Antibody Fv designs against a bacterial mRNA interferase

The starting design is an antibody Fv that sits on a bacterial mRNA interferase, with loops from its heavy chain (HC) and light chain (LC) covering a short helix, the target's N-terminus and the surface beside them. Every structure here is predicted, and every statement about binding is inferred from those structures rather than measured.

Target sequence: MSTLKWAIMEANLDPVVGAEQKGSRPVLVVSNEEFNQIMPNVTIIPLTSTKRRLYPSEVLLSRGIAGQPLDSIAMIHQVRTISKMRLGNRLGYLTDLQIRVAVNEAIKEHFDLA

Starting design: VH: QVQLQESGPGLVKPSETLSLTCTVSGFSVSNAYLHWVRQAPGKGLEWLGVIYGSGVSQYNTPFTSRLTISVDTSKNQFSLKLSSVTAADTAVYYCARGRDGALGHWGQGTLVTVSS VL: EIVLTQSPDFQSVTPKEKVTITCRASQSVYESLHWYQQKPDQSPKLLIKHSSQLVSGIPSRFSGSGSGTDFTLTINSLEAEDAATYYCQQSSKAPYTFGQGTKLEIK

Predicted starting complex, target first:
Amino acid sequence: MSTLKWAIMEANLDPVVGAEQKGSRPVLVVSNEEFNQIMPNVTIIPLTSTKRRLYPSEVLLSRGIAGQPLDSIAMIHQVRTISKMRLGNRLGYLTDLQIRVAVNEAIKEHFDLA
Amino acid sequence: QVQLQESGPGLVKPSETLSLTCTVSGFSVSNAYLHWVRQAPGKGLEWLGVIYGSGVSQYNTPFTSRLTISVDTSKNQFSLKLSSVTAADTAVYYCARGRDGALGHWGQGTLVTVSS
Amino acid sequence: EIVLTQSPDFQSVTPKEKVTITCRASQSVYESLHWYQQKPDQSPKLLIKHSSQLVSGIPSRFSGSGSGTDFTLTINSLEAEDAATYYCQQSSKAPYTFGQGTKLEIK
Repeated sequence: MSTLKWAIMEANLDPVVGAEQKGSRPVLVVSNEEFNQIMPNVTIIPLTSTKRRLYPSEVLLSRGIAGQPLDSIAMIHQVRTISKMRLGNRLGYLTDLQIRVAVNEAIKEHFDLA
Repeated sequence: QVQLQESGPGLVKPSETLSLTCTVSGFSVSNAYLHWVRQAPGKGLEWLGVIYGSGVSQYNTPFTSRLTISVDTSKNQFSLKLSSVTAADTAVYYCARGRDGALGHWGQGTLVTVSS
Repeated sequence: EIVLTQSPDFQSVTPKEKVTITCRASQSVYESLHWYQQKPDQSPKLLIKHSSQLVSGIPSRFSGSGSGTDFTLTINSLEAEDAATYYCQQSSKAPYTFGQGTKLEIK
């Protein structure tokens, strides 16, 4: 697969348990590119198009960002390492630097990193 | 300061195994993406492969049957073995540290000549 | 495998001029394109990572741009010490590949 870091990919997240984000949906790949090439897994953040208030560990991707047709919420608290076998089509690629910073800061906040 | 240094024999006979060691300081080989790159005299750069700490590796396609990259965490070293060498394997061999796909730190390189 | 084609192969330039080197990829590499400088008998030195990010310690006369398939390295007032061979390298898809190199010489 070509460059995966910052790609938005379709992914099948089933099966899941409890409040875990489920179904086939867009995911944002956040694992580093050497990991993405050498390992059979990637680390992703699920997106939802549900209209609602953002939790502190979430980032809004406004309509049109990374080719997404609807406003999307990146749910950093649902960060997950998944098999590449779960990945489907490439849907977009996040180039916006402010949003990349926001995602990285939300990851740091969620994991209590400096 | 990050440093990498290649070492090994400069002359290898055809059909034998080329063996090199990269000694690393300023970071741990167990937490790094470690690459080998070579450059035939007067030619461009050719990526050979990468290893991550615990021995997960990926090799350039022409080398998958002949190349082994390995790590020795106790000595903070990683190594290259290339079996069944020919004159086409004559090159300067570099070890390098990768981050996010870019090779930011390189050894000084060591010339290996394959000759009878 | 992704082929990187640099242009020109060779350029003889006068000090203080602007120099442009291009790298074209056979398929999209997104921003996973890096630039190196190599002087005779030395190892490559990373100048620009991820298309446009200047590496710490590299002079600001160096800059990079591009995404997808077309990339440019610019030296915006050539110095004598910039005489070297320049390589682009992609990390979008294994195997990592390098361009064939661009040799810069001083007139």

Numbering is sequential along each chain and follows no antibody scheme. On the helix, target Glu34 takes hydrogen bonds from HC His35 and the backbones of HC Arg99 and Asp100. HC Asp100 also forms a salt bridge with target Lys5 and a hydrogen bond to the backbone of target Glu33. HC Tyr33 rests against target Glu34 and Phe35, and HC Val56 against target Ile38 and Met39. LC Tyr30, Ser32 and Ser92 gather around target Thr3, while LC Glu31 pairs with target Arg100 and the backbone of LC Ser91 bonds to target Gln37. Each design is built on the best one so far, called the template, which at first is the starting design.

The first design changes LC Tyr30 to Leu in CDR-L1. The tyrosine lies against target Thr3, Arg90 and Tyr93 and hydrogen bonds to that arginine. With leucine in place, predicted binding falls sharply. The Fv has no reliable placement, so new contacts cannot be read. Leucine is hydrophobic but lacks the flat ring and hydroxyl, which this patch may need.

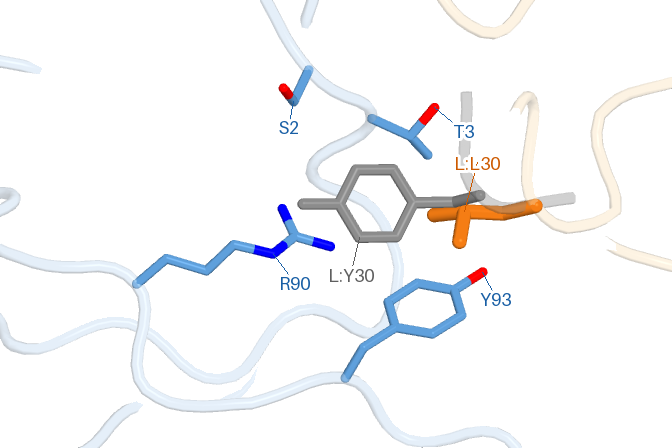
LC Tyr30 to Leu beside target Thr3, Arg90 and Tyr93, with the old side chain gray, the new one orange and target residues blue. These views use one predicted model apiece and draw its polar contacts as dashes; the text follows the consensus of the predictions, so the two can differ.

The next design changes LC Ser28 to Gly and LC Tyr30 to Ala. The serine has no lasting contact with the target, while the tyrosine covers target Thr3, Arg90 and Tyr93. For this pair, computed binding is much lower, and the pose is uncertain. Losing the ring is a likely cause, though glycine may also loosen CDR-L1.

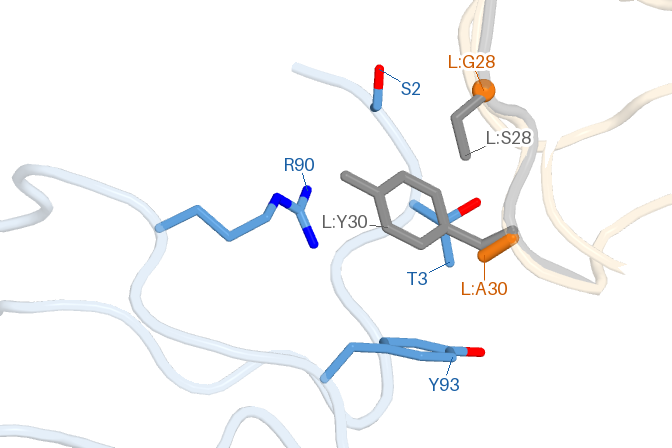
LC Tyr30 to Ala and LC Ser28 to Gly, laid onto the template's pose near target Thr3, Arg90 and Tyr93.

Another design combines HC Gly98 to Ala in CDR-H3 with LC Ser92 to His in CDR-L3. The glycine only grazes target Glu34, whereas the serine bonds to target Thr3 through both backbone and side chain. Versus the template, this design is probably a far weaker binder. No convincing complex emerges. Histidine may be too bulky for the close fit at target Thr3, or alanine may strain CDR-H3, and the two effects cannot be separated.

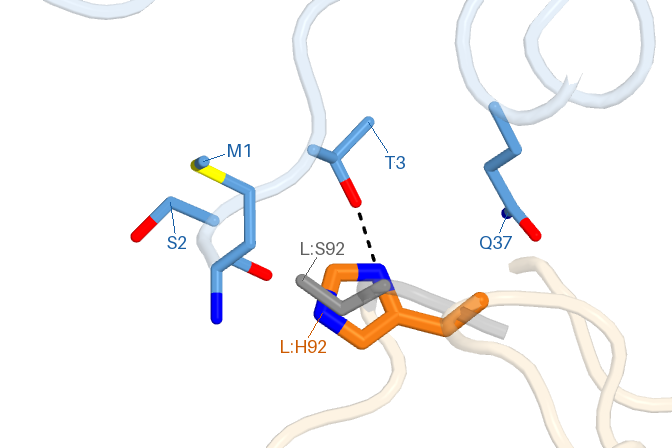
LC Ser92 to His with target Met1, Ser2, Thr3 and Gln37.

LC Tyr30 to Glu puts an acid where the ring meets target Thr3, Arg90 and Tyr93. With glutamate in place, modelled binding drops steeply, and the pose is unresolved. Glutamate could in principle pair with target Arg90, but charge apparently cannot replace the ring's broad packing surface.

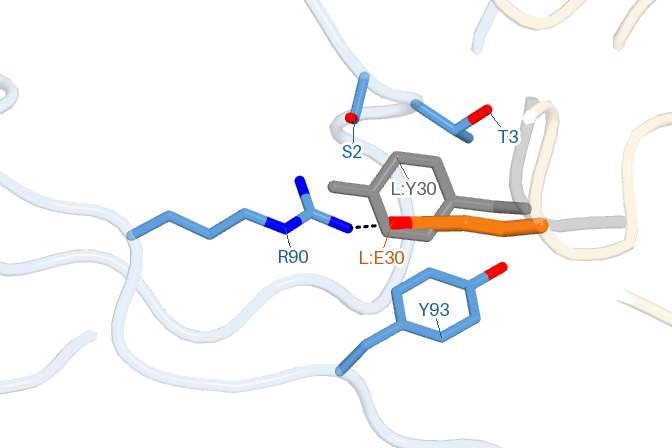
LC Tyr30 to Glu with target Ser2, Thr3, Arg90 and Tyr93.

HC Arg99 to Tyr is tried with LC Ser91 to Leu. Both original residues hydrogen bond through their backbones, the arginine to target Glu34 and the serine to target Gln37. For these substitutions, expected binding is much lower. The placement is too doubtful to show contacts. Backbone bonds can survive a change of side chain, so crowding or a reshaped CDR3 loop in either chain is a possible explanation.

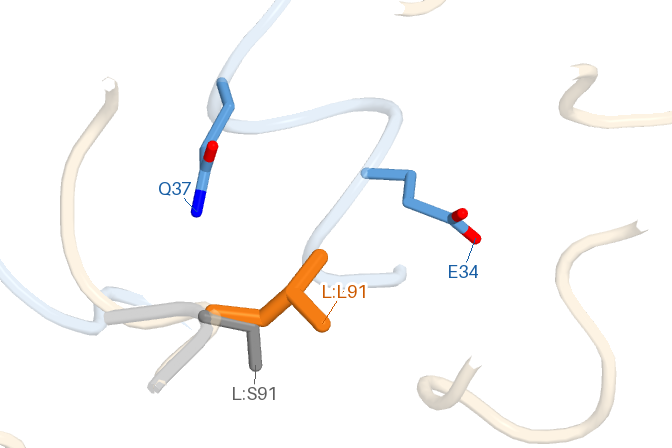
LC Ser91 to Leu, overlaid on the template's pose with target Glu34 and Gln37.

The following design pairs HC Gly101 to Arg with LC Tyr30 to Leu. The CDR-H3 glycine brushes target Glu34, and the tyrosine spans target Thr3, Arg90 and Tyr93. Versus the template, this is predicted to be much the weaker binder, with no dependable pose. The leucine alone already gives a large loss, so the result says little about the arginine beyond its failure to compensate.

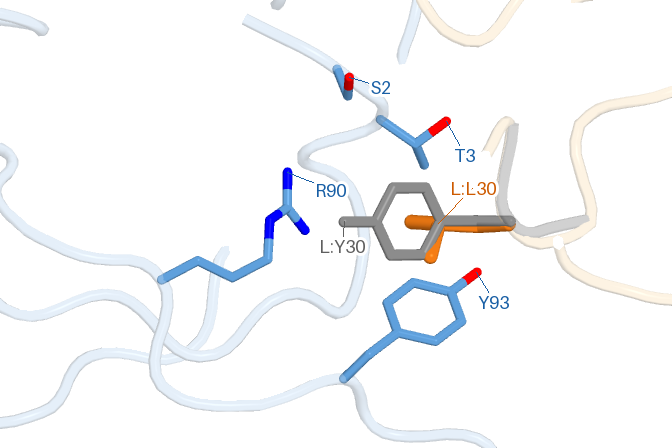
LC Tyr30 to Leu, laid onto the template's pose beside target Thr3, Arg90 and Tyr93.

LC Tyr30 to Arg replaces the ring that bonds to target Arg90 with a long, positive side chain. With arginine in place, predicted binding falls heavily, and the Fv finds no clear position. Repulsion from target Arg90 may contribute, but since leucine and glutamate also fare badly, the simpler inference is that the site depends on tyrosine's shape and hydrogen bond.

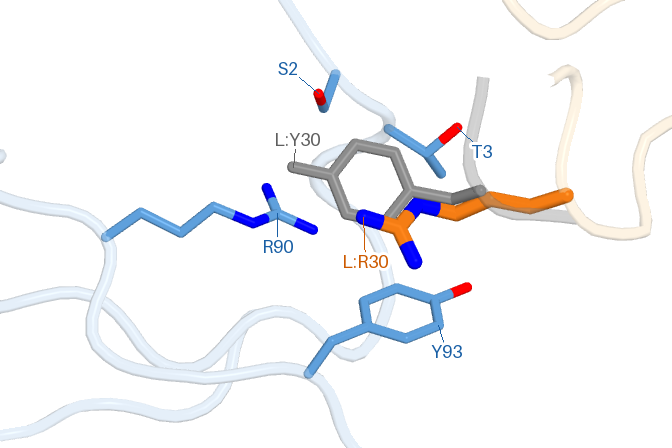
LC Tyr30 to Arg with target Ser2, Thr3, Arg90 and Tyr93.

HC Ser57 to Asp in CDR-H2 comes together with LC Ser28 to Thr. The HC serine makes only marginal contact with target Ile38, and the LC serine has no steady partner. For this pair, computed binding is far lower. The pose is unreliable, and the old contacts do not explain the loss. A charge near the hydrophobic target Ile38 could be costly, but neither substitution is tested alone.

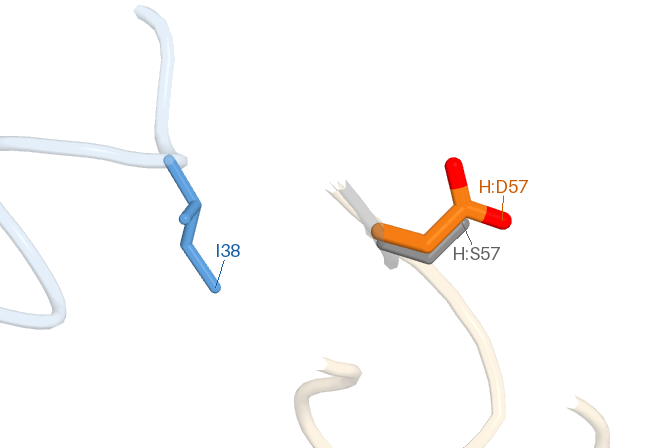
HC Ser57 to Asp beside target Ile38.

LC Ser32 to Gly removes a CDR-L1 side chain at a position that hydrogen bonds to target Thr3. Versus the template, the glycine design is probably a much weaker binder. Its contacts cannot be assigned with confidence. Loss of the hydrogen bond, perhaps with a more flexible loop, is the likely reason. The starting design remains the template.

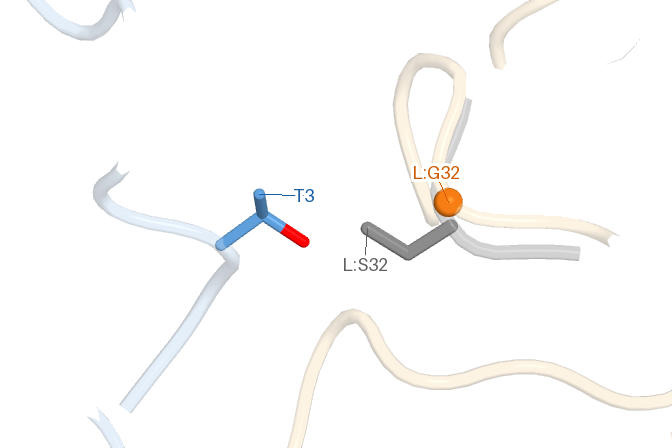
LC Ser32 to Gly beside target Thr3.

The next design changes HC Tyr52 to Ser in CDR-H2 and LC Ala94 to Leu in CDR-L3. The tyrosine scarcely reaches target Ile38, and the alanine only skims target Gln37. With both in place, predicted binding rises greatly, and this design becomes the template. LC Leu94 packs against target Gln37. HC Ser52 stays at the edge of target Ile38, but HC Tyr33 and Gln58 now close onto that residue. HC Asp100 also comes near the like charge of target Glu34, apparently a tolerable cost. Leucine may fill a gap while the smaller serine lets its neighbours approach, though neither can be credited separately.

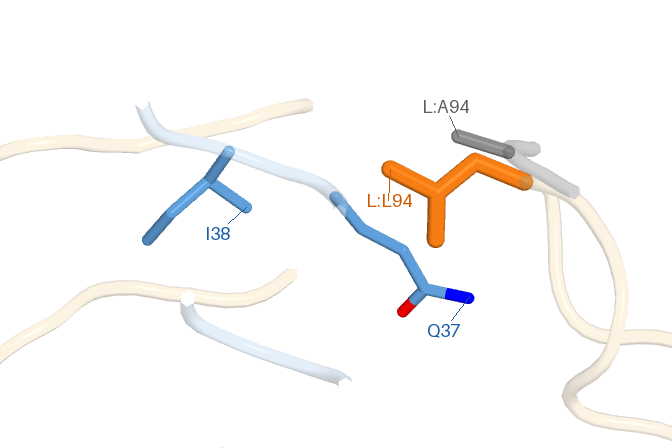
LC Ala94 to Leu with target Gln37 and Ile38.

LC Glu31 to Asp shortens a CDR-L1 acid that, in this template, leans on target Tyr93 and forms a salt bridge with target Arg100. For this substitution, modelled binding is higher, and it is carried forward. Aspartate keeps both contacts and adds a hydrogen bond to target Tyr93. The shorter, less flexible side chain probably holds its carboxylate where it can serve both partners.

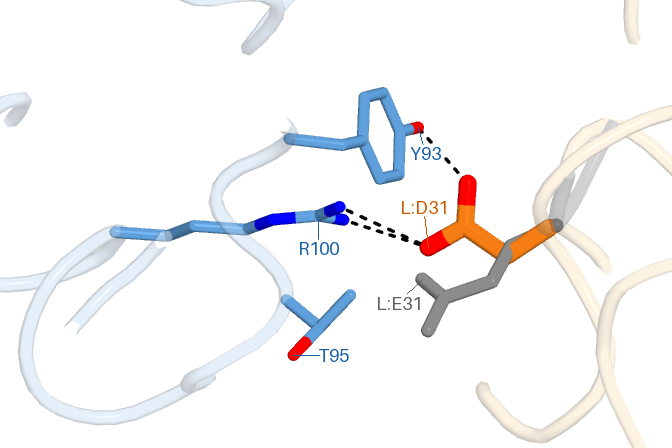
LC Glu31 to Asp with target Tyr93, Thr95 and Arg100.

HC Tyr33 to Asp is combined with HC Arg99 to Ile. The CDR-H1 tyrosine lies across target Glu34, Phe35 and Ile38, and the arginine's backbone bonds to target Glu34. Versus the template, this design is expected to bind far more weakly, and it has no trustworthy pose. Aspartate would remove aromatic packing and bring a negative charge toward target Glu34, while branched isoleucine might distort CDR-H3. Either could be responsible.

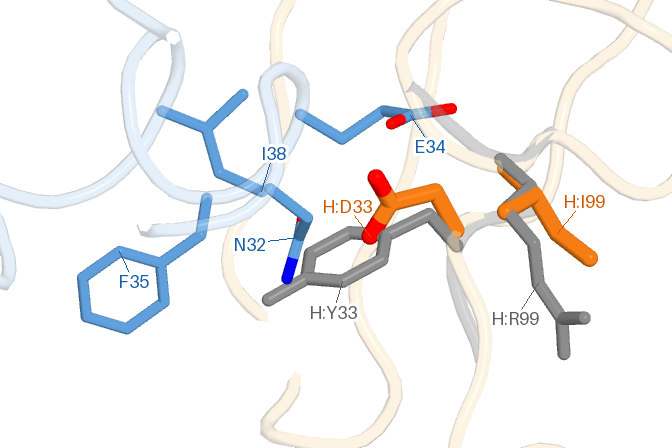
HC Tyr33 to Asp and HC Arg99 to Ile, overlaid on the template's pose with target Asn32, Glu34, Phe35 and Ile38.

HC Gln58 to Lys alters a CDR-H2 residue that rests on target Ile38. With lysine in place, computed binding rises, and the design becomes the template. Lysine touches the same isoleucine, so the contacts do not explain the gain. Its long hydrocarbon stem may suit that hydrophobic surface while its charge stays in solvent.

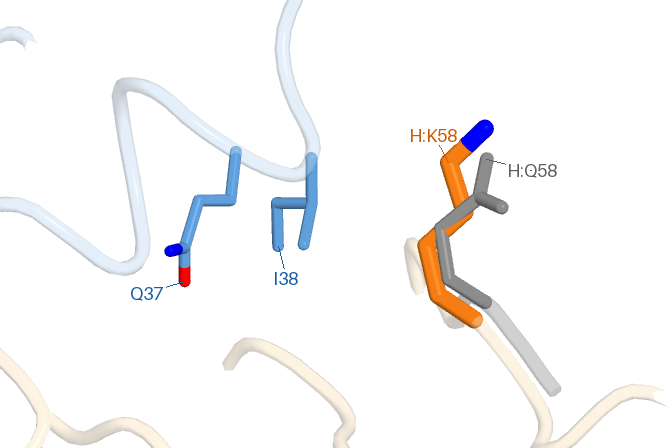
HC Gln58 to Lys with target Gln37 and Ile38.

Another design changes HC Lys58 to Thr and LC Leu94 to Asn, at positions that pack against target Ile38 and Gln37 respectively. For this pair, predicted binding is much lower. Asparagine still meets target Gln37, but threonine hardly reaches target Ile38. Elsewhere, HC His35 loses its hydrogen bond to target Glu34, LC Tyr96 loses its bond to target Gln37, and LC Tyr30 leaves target Ser2. Such scattered losses suggest that the two substitutions together shift how the Fv sits.

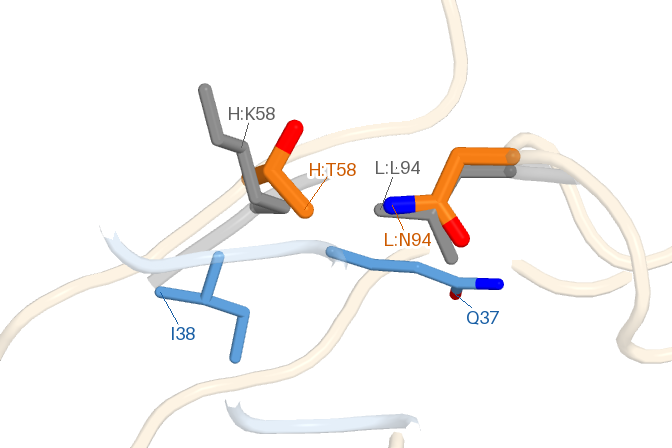
HC Lys58 to Thr and LC Leu94 to Asn with target Gln37 and Ile38.

HC Tyr33 to Ala trims the side chain covering target Glu34, Phe35 and Ile38 to a methyl group. Versus the template, the alanine design is probably the weaker binder, and it is not kept. Alanine touches only target Glu34, while HC Val50 and Ser52 now meet target Ile38. That repacking may partly offset the missing ring.

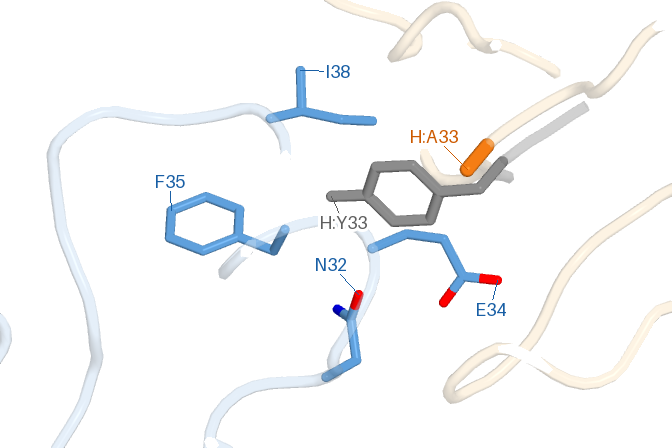
HC Tyr33 to Ala with target Asn32, Glu34, Phe35 and Ile38.

The best design overall carries HC Tyr52 to Ser, HC Gln58 to Lys, LC Glu31 to Asp and LC Ala94 to Leu. Its interface is modelled with confidence, and it is predicted to bind far better than the starting design.

Final design: VH: QVQLQESGPGLVKPSETLSLTCTVSGFSVSNAYLHWVRQAPGKGLEWLGVISGSGVSKYNTPFTSRLTISVDTSKNQFSLKLSSVTAADTAVYYCARGRDGALGHWGQGTLVTVSS VL: EIVLTQSPDFQSVTPKEKVTITCRASQSVYDSLHWYQQKPDQSPKLLIKHSSQLVSGIPSRFSGSGSGTDFTLTINSLEAEDAATYYCQQSSKLPYTFGQGTKLEIK

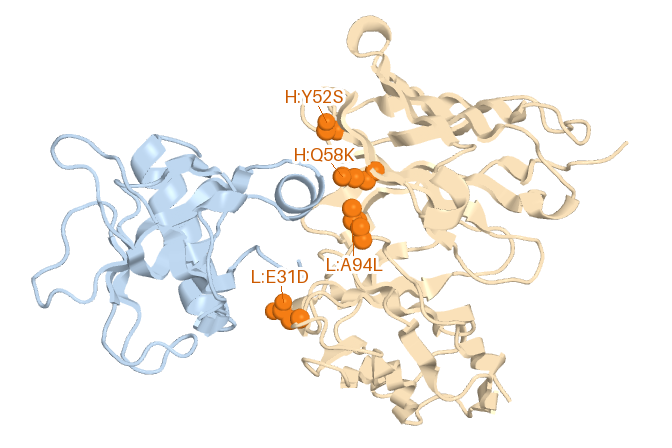
The whole final complex, with the target pale blue, the Fv pale orange and side chains that differ from the start as orange spheres.

Around the target's N-terminus, the predictions favor tyrosine at LC 30, spanning target Ser2, Thr3, Arg90 and Tyr93, and a small hydrogen-bonding serine for target Thr3 at LC 32 and probably LC 92. A short acid at LC 31 suits target Tyr93 and Arg100. On the helix, they favor designs that hold target Glu34 with HC His35 and the CDR-H3 backbone, pair HC Asp100 with target Lys5, and bond to target Gln37 through LC Tyr96 and the backbone of LC Ser91. The hydrophobic patch of target Phe35, Ile38 and Met39 is best covered by a ring at HC 33, with valine at HC 56 and a long lysine at HC 58. A small residue at HC 52 and leucine at LC 94 are favored as a pair.

The predictions argue against aliphatic or charged replacements for LC Tyr30, glycine at LC 32 and removing the ring at HC 33. With less certainty, since these come only from paired substitutions, they also discourage bulk at LC 91 and 92, changes to the glycines and arginine in the contacting stretch of CDR-H3, new acids facing target Glu34 or Ile38, and short polar side chains at HC 58 and LC 94 together.